# Mutating a nanobody against gluconokinase

The target is gluconokinase from Actinomycetes.

Target sequence: MASPIVAMGVSGSGKSTVGAALAQRLRVPFADADDFHPPANIEKMTAGEPLNDDDRYPWLEAIGQWLAERCDSGGVMSCSALKRKYRDQLRRHCPNVEFLHLSGTPEVIAKRQSSRPGHFMPASLLASQFDTLEPLGDDERGLAIDVDQNIDAIIDTYVSQTATRTTEQEF

Starting nanobody, numbered sequentially along the chain: QVQLQESGGGLVQPGGSLRLSCAASGSISRSNRMGWYRQAPGKQREPVAISTHIGVTRYAEPVKGRFTISRDNAQNKVYLQMNSLKPEDTAVYYCWLDDKVTGKISWGQGTQVTVSS

Predicted starting complex, target first:
Amino acid sequence: MASPIVAMGVSGSGKSTVGAALAQRLRVPFADADDFHPPANIEKMTAGEPLNDDDRYPWLEAIGQWLAERCDSGGVMSCSALKRKYRDQLRRHCPNVEFLHLSGTPEVIAKRQSSRPGHFMPASLLASQFDTLEPLGDDERGLAIDVDQNIDAIIDTYVSQTATRTTEQEF
Amino acid sequence: QVQLQESGGGLVQPGGSLRLSCAASGSISRSNRMGWYRQAPGKQREPVAISTHIGVTRYAEPVKGRFTISRDNAQNKVYLQMNSLKPEDTAVYYCWLDDKVTGKISWGQGTQVTVSS
Repeated sequence: MASPIVAMGVSGSGKSTVGAALAQRLRVPFADADDFHPPANIEKMTAGEPLNDDDRYPWLEAIGQWLAERCDSGGVMSCSALKRKYRDQLRRHCPNVEFLHLSGTPEVIAKRQSSRPGHFMPASLLASQFDTLEPLGDDERGLAIDVDQNIDAIIDTYVSQTATRTTEQEF
Repeated sequence: QVQLQESGGGLVQPGGSLRLSCAASGSISRSNRMGWYRQAPGKQREPVAISTHIGVTRYAEPVKGRFTISRDNAQNKVYLQMNSLKPEDTAVYYCWLDDKVTGKISWGQGTQVTVSS
């Protein structure tokens, strides 16, 4: 049995890249939370308006349903999940979900964002995300791993420090 | 491997319009961003427009209101409609793709846009 995993963190932390590579390593499905936004949220994001918690609620419910369907089989979801209350909403759908917090300093994350094309939005959005971020509590299933290392190292650390592994038969 | 092929560049008078197209081929993850950069002679390459695979768009300040990015996810194509063109829009325009899953950045060969009176 495998618990689903949410790869969480601020924008630019590598949630989708690490999440997809982790899903490939564990041989489970991968999904990106951005695919679950209703059209109204896409309109607000295009207009540059921040989403509020009323906008997030149906989005997080759709993600929760995806997790519930995979609560015993596993999967990896890339989702910011910055507040404890958002993580609590996801846990109501699948109590054993684990959170992988891709953690980094504002300086490291800003450098990662500026090194990629298409980076022409204000840095104030990143600062807002760090202000919003509530780190994993001691009572939450999961761990935080520093993003300032290569992807294989992040995945190796996660796999070695968790009790759950995909059962591997002889190839 | 991802290949990007641009088309639609050319010579146009000030105030005119052009539509750039870019077709992406190869193994491309659904979670991606596509867009356009440009490089004028003697200047650094600068961003123009971006579209995410879910339809969120962003524009550089000099082109807001004049340029429109759109995309066809089924065909992995992105378009740049350029209206009210000015001489300062003269540049080589590059299509790019950022695959969020592989982390790989791909660039096209560029297409020349010349706006002259």

All structures and outcomes here are computed predictions, and none has been measured in a laboratory.

## H53S

Can serine stand in for CDR2's His53, which rests against the target's Asp35 and hydrogen-bonds to it? The mutant greatly underperforms the starting design, our first reference, in silico. The model cannot place it reliably; perhaps serine is too short to reach Asp35.

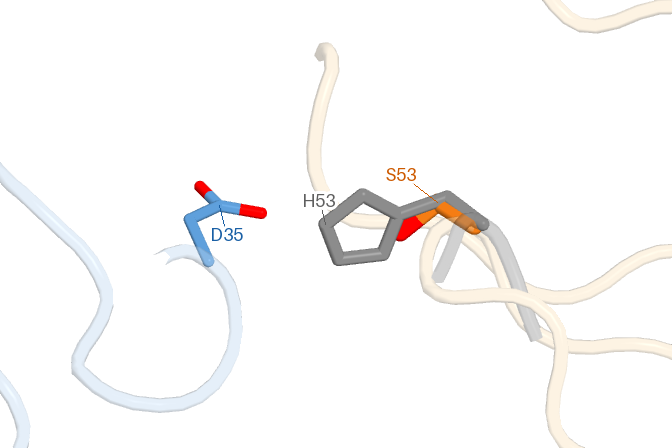
H53S overlaid on the reference pose near Asp35, with the old side chain gray, the new one orange and target residues blue. Throughout, dashed lines are the polar contacts of just the one model drawn; some don't hold up in repeat predictions, and the text doesn't count them.

## I54F

Ile54, next along CDR2, lies against the target's helical residues Asp34 and Ile42. What would phenylalanine do here? It is expected to reduce affinity sharply. No dependable binding mode emerges, possibly because the rigid ring does not fit.

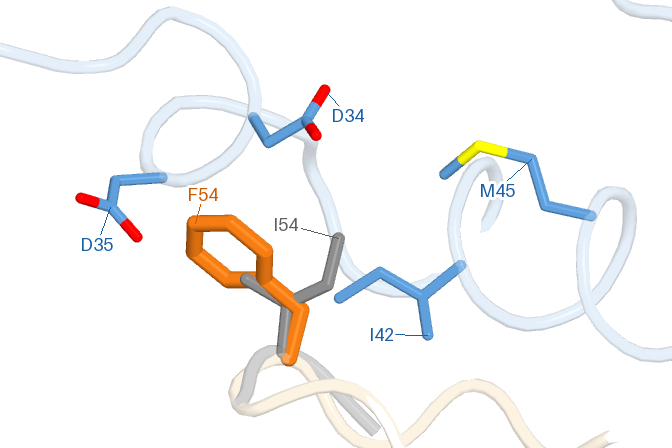
I54F overlaid on the reference pose, with target Asp34, Asp35, Ile42 and Met45.

## R58H

CDR2's Arg58 hydrogen-bonds to the backbone of target Met45 and leans on Phe120. How does histidine compare? The calculation favors it, and this mutant becomes the reference. His58 gives up the hydrogen bond but stays against Phe120, suggesting that a compact ring suits this aromatic neighbor.

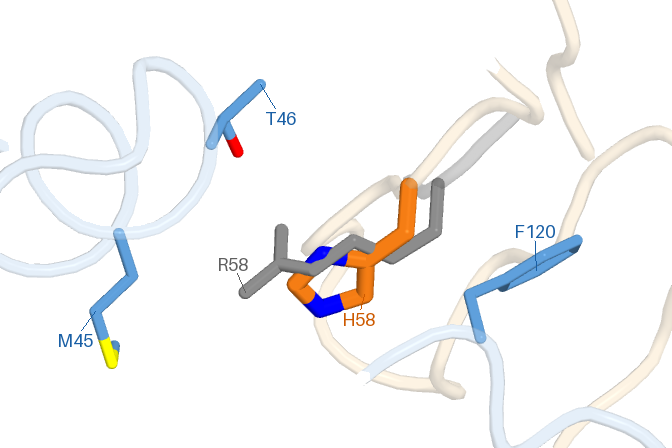
R58H with target Met45, Thr46 and Phe120.

## I105T

What if Ile105, which sits in CDR3 against the target's Arg116 and Pro117, becomes threonine? The mutation is predicted to be neutral and is not kept. Thr105 touches only Pro117, so the Arg116 contact seems dispensable here.

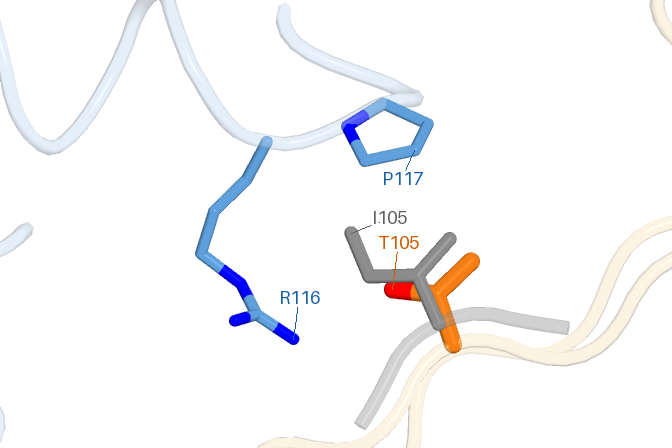
I105T with target Arg116 and Pro117.

## D99W and V101H

In CDR3, Asp99 grazes target Arg116, while Val101 rests on the helical Ala20. What happens when both become aromatic? The mutant is far less likely to bind, by the model, and the reference stands. Its placement is too uncertain to read contacts from, and either mutation could be responsible.

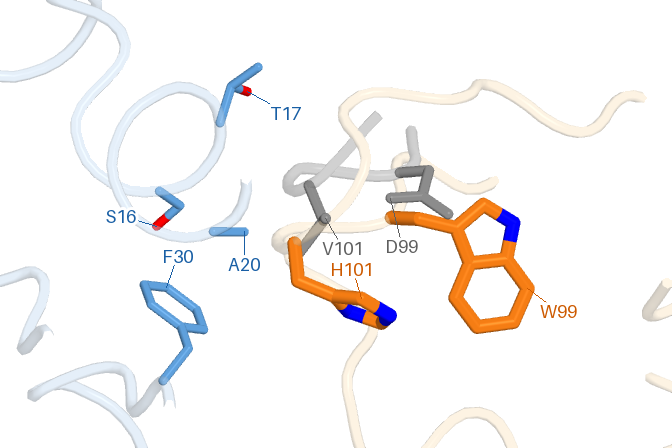
V101H and D99W with target Ser16, Thr17, Ala20 and Phe30.

## R33D and I54L

CDR1's Arg33 hydrogen-bonds to the target backbone at Pro117 and Gly118, and Ile54 touches Asp34 and Ile42. What do aspartate and leucine do together? The mutant performs about as well as the reference in silico, and neither mutation is kept.

Asp33 has no consistent partner. Leu54 meets target Asp34, His37 and Met45, and its backbone bonds to Thr46, while the binder's Arg30 and His53 lose their bonds to Asp35. Gains and losses may cancel.

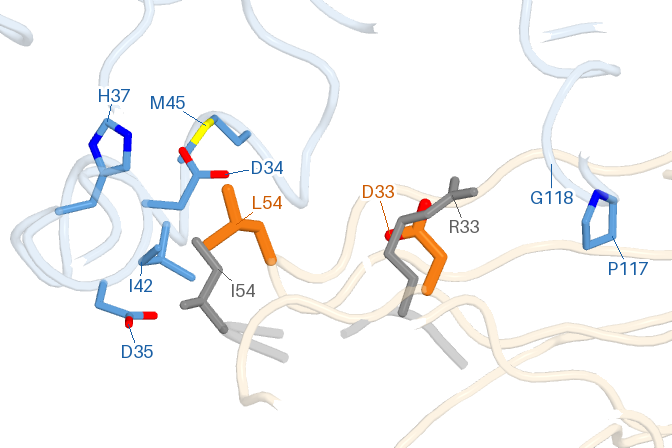
I54L and R33D with target Asp34, Asp35, His37, Ile42, Met45, Pro117 and Gly118.

## G103D

Gly103 in CDR3 hydrogen-bonds to target Arg116 through its backbone. What does adding an acidic side chain do? It is expected to enhance affinity, and the mutant is our new reference. Asp103 forms a salt bridge with Arg116 and touches Thr17. Pairing opposite charges is the likely benefit.

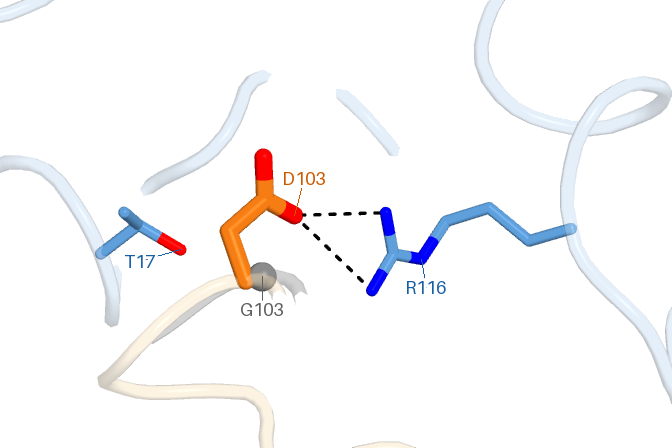
G103D with target Thr17 and Arg116.

## I50L and D98Y

CDR2's Ile50 lies against target Gly118 and Phe120, and CDR3's Asp98 forms a salt bridge with Arg116. How do leucine and tyrosine fare in their places? The pair is strongly disfavored by the calculation and is dropped. The model finds no trustworthy arrangement, and this mutant alone cannot separate the two effects.

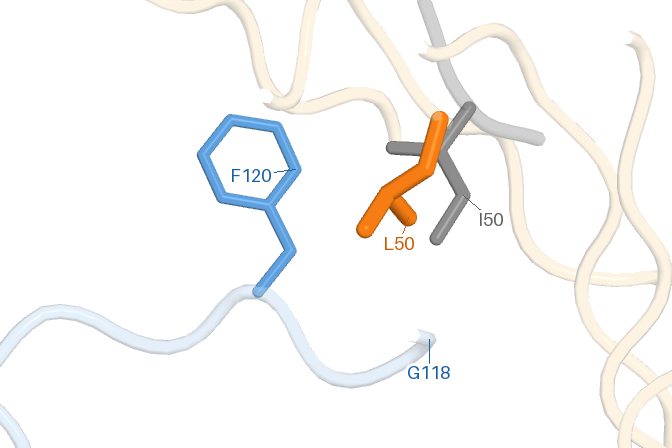
I50L with target Gly118 and Phe120.

## R33Y

Arg33 bonds to the target's Pro117–Gly118 backbone but also sits near the like-charged Arg116. What about an uncharged tyrosine? The mutation is predicted to be highly deleterious, so Arg33 stays. Tyr33 finds no lasting contact, and the binder's Tyr37, Ile50 and Trp96 lose packing against Pro117 or Gly118. The ring may disturb how this target loop settles onto the nanobody.

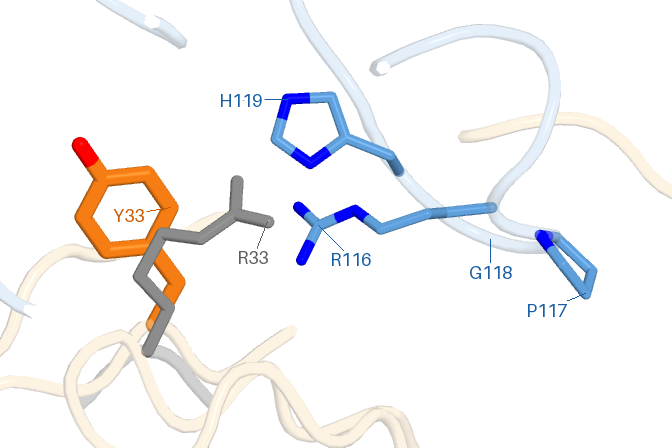
R33Y with target Arg116, Pro117, Gly118 and His119.

## D98S

What follows if serine replaces Asp98, a salt-bridge partner of target Arg116? The mutant underperforms in silico and is set aside. Ser98 still hydrogen-bonds to Arg116, but a small neutral side chain probably engages it less fully.

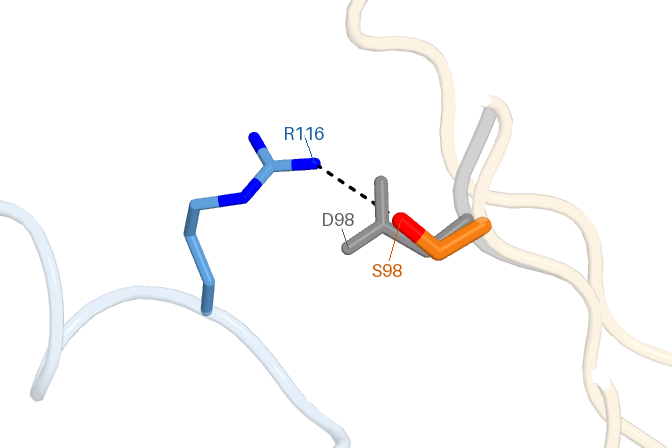
D98S with target Arg116.

## R33E and K104E

Arg33 bonds to the target loop near Arg116, and CDR3's Lys104 just brushes that arginine. What if both charges are reversed? By the model, this mutant is more likely to bind, and it becomes the reference.

Neither glutamate does much directly: Glu33 skims Gly118, and Glu104 skims Arg116. Elsewhere, the binder's Val56 gains contact with Ile42, and Tyr37 shifts its hydrogen bond from Gly118 to Pro117. Less positive charge around Arg116 may help, though neither mutation can be credited alone.

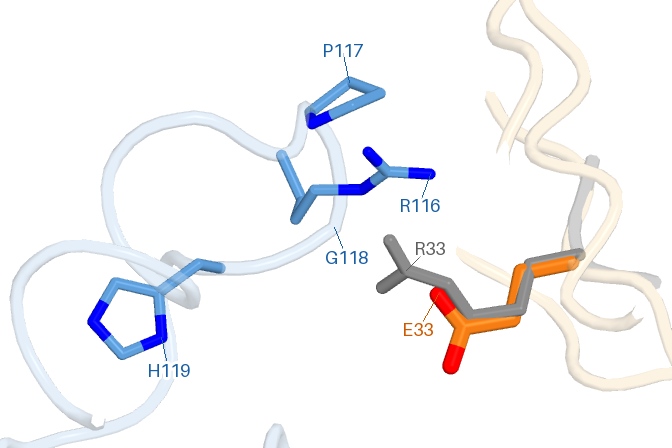
R33E with target Arg116, Pro117, Gly118 and His119.

## R30L

CDR1's Arg30 lies along target Asp35 and forms a salt bridge with it. How does leucine do? It is disfavored by the calculation, so the reference holds. Leu30 hardly reaches Asp35, and the lost charge pairing is the probable cost.

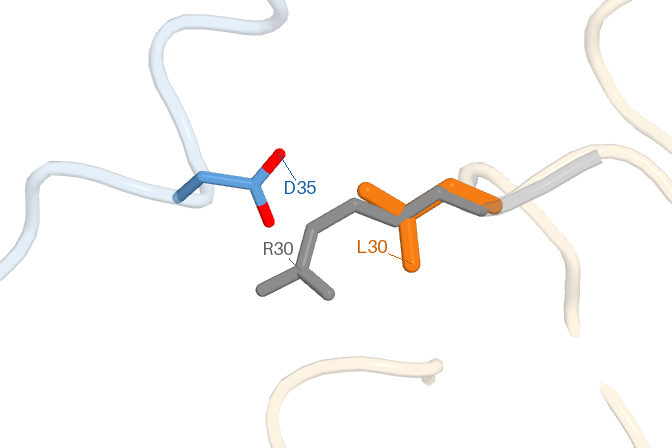
R30L with target Asp35.

## E33V and G55F

Glu33 only skims target Gly118, and CDR2's Gly55 makes glancing contact with Ile42 and Thr46. What do valine and phenylalanine bring? Together they are expected to reduce affinity greatly, and both are discarded.

Phe55 presses against Ile42 and Thr46, while Val33 has no stable partner. The binder's Val56 loses Ile42, and Tyr37 moves from Pro117 to Gly118. The interface may be pushed out of register, but we cannot say by which mutation.

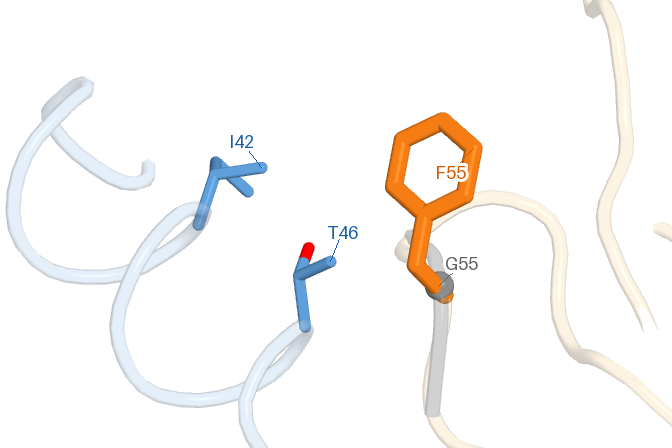
G55F with target Ile42 and Thr46, the old binder overlaid on the new pose.

## V56L

Val56 in CDR2 nestles against target Ile42 and Met45. Does the longer leucine change anything? The mutation is predicted to be deleterious and is not adopted. Leu56 keeps only Met45, and the binder's Thr57 loses its backbone hydrogen bond to Thr46. Valine's compact shape seems to fit this helix better.

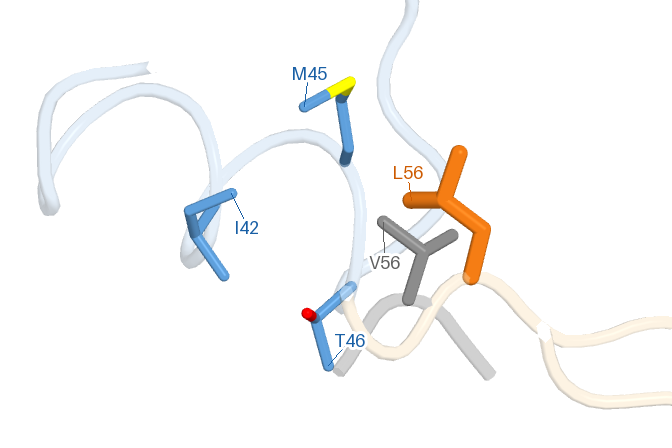
V56L with target Ile42, Met45 and Thr46.

## V101Y

What happens when Val101, the binder's contact with target Ala20, becomes tyrosine? The mutant underperforms by a wide margin in silico, leaving the reference unchanged. Tyr101 keeps Ala20 and also reaches Phe30, so the contacts do not explain the drop. Since the mutant containing V101H also fared badly, rings may be unwelcome here.

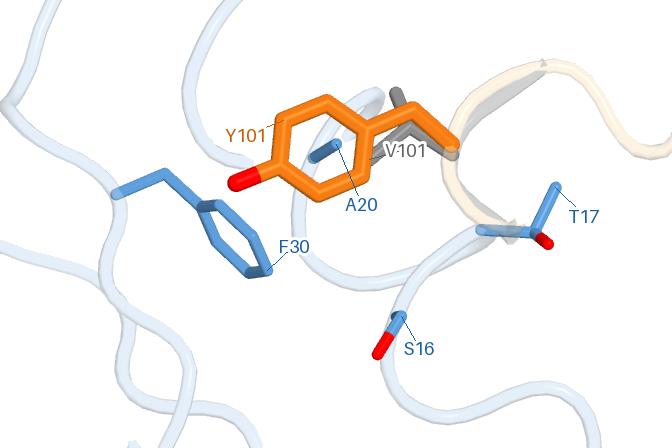
V101Y with target Ser16, Thr17, Ala20 and Phe30.

## D98Y

Asp98 still forms its salt bridge with target Arg116. What does tyrosine do on its own? The calculation shows no real preference, and Asp98 stays.

Tyr98 both hydrogen-bonds to Arg116 and lies against it, and the binder's Lys100 gains salt bridges with Asp32 and Asp34. These may offset the lost charge. Suspicion for the earlier double mutant now falls on I50L, although the reference has changed since then.

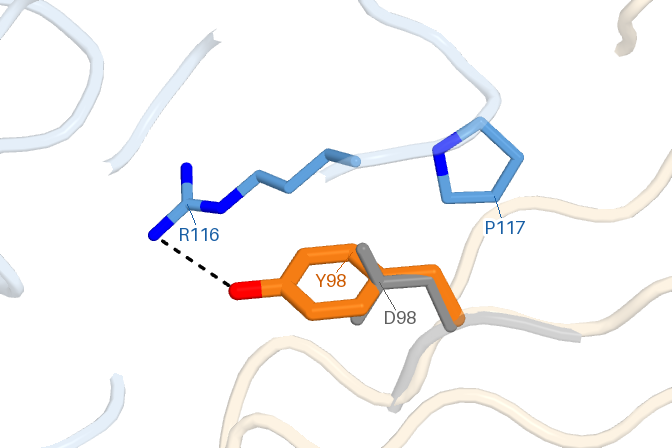
D98Y with target Arg116 and Pro117.

## R30M

Can methionine, long and flexible but uncharged, take over from Arg30 at target Asp35? The mutant is less likely to bind, by the model, and is not retained. Met30 makes no persistent contact. As with leucine, the missing positive charge is the likeliest reason.

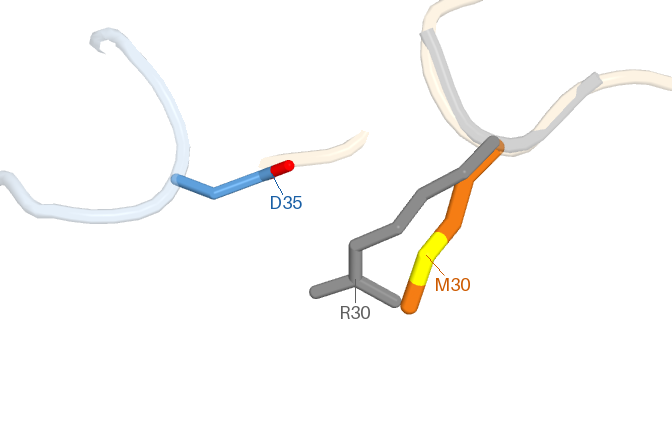
R30M with target Asp35.

## What the target wants from a binder

The best design carries R33E, R58H, G103D and K104E. It greatly outperforms the starting nanobody in silico, and its interface is predicted with confidence.

Final sequence: QVQLQESGGGLVQPGGSLRLSCAASGSISRSNEMGWYRQAPGKQREPVAISTHIGVTHYAEPVKGRFTISRDNAQNKVYLQMNSLKPEDTAVYYCWLDDKVTDEISWGQGTQVTVSS

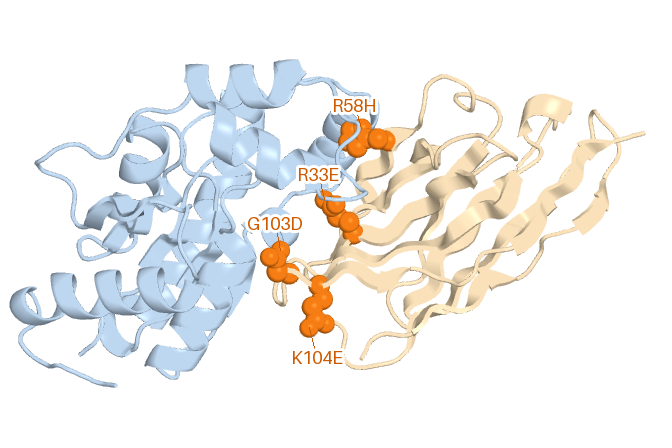
The final complex, with the target pale blue, the binder pale orange and side chains that differ from the start as orange spheres.

Around target Arg116, the predictions favor acidic partners: Asp103, and Asp98, where tyrosine is tolerated but serine falls short. Glu33 and Glu104 are favored as a pair. At target Asp35, the model prefers a positive Arg30 and a hydrogen-bonding His53.

The target loop from Pro117 to Phe120 rests on the binder's Tyr37, Pro47, Ile50, His58, Trp96, Ile105 and Trp107, a largely aromatic and hydrophobic surface that tolerates threonine at 105. Against the target's helices, the predictions favor compact aliphatic side chains: Ile54 and Val56 at Ile42, and Val101 at Ala20.

They argue against aromatic rings at binder positions 33, 54 and 101, lengthening Val56, shrinking His53 to serine and removing Arg30's charge. Reaching more target residues does not by itself improve predicted binding.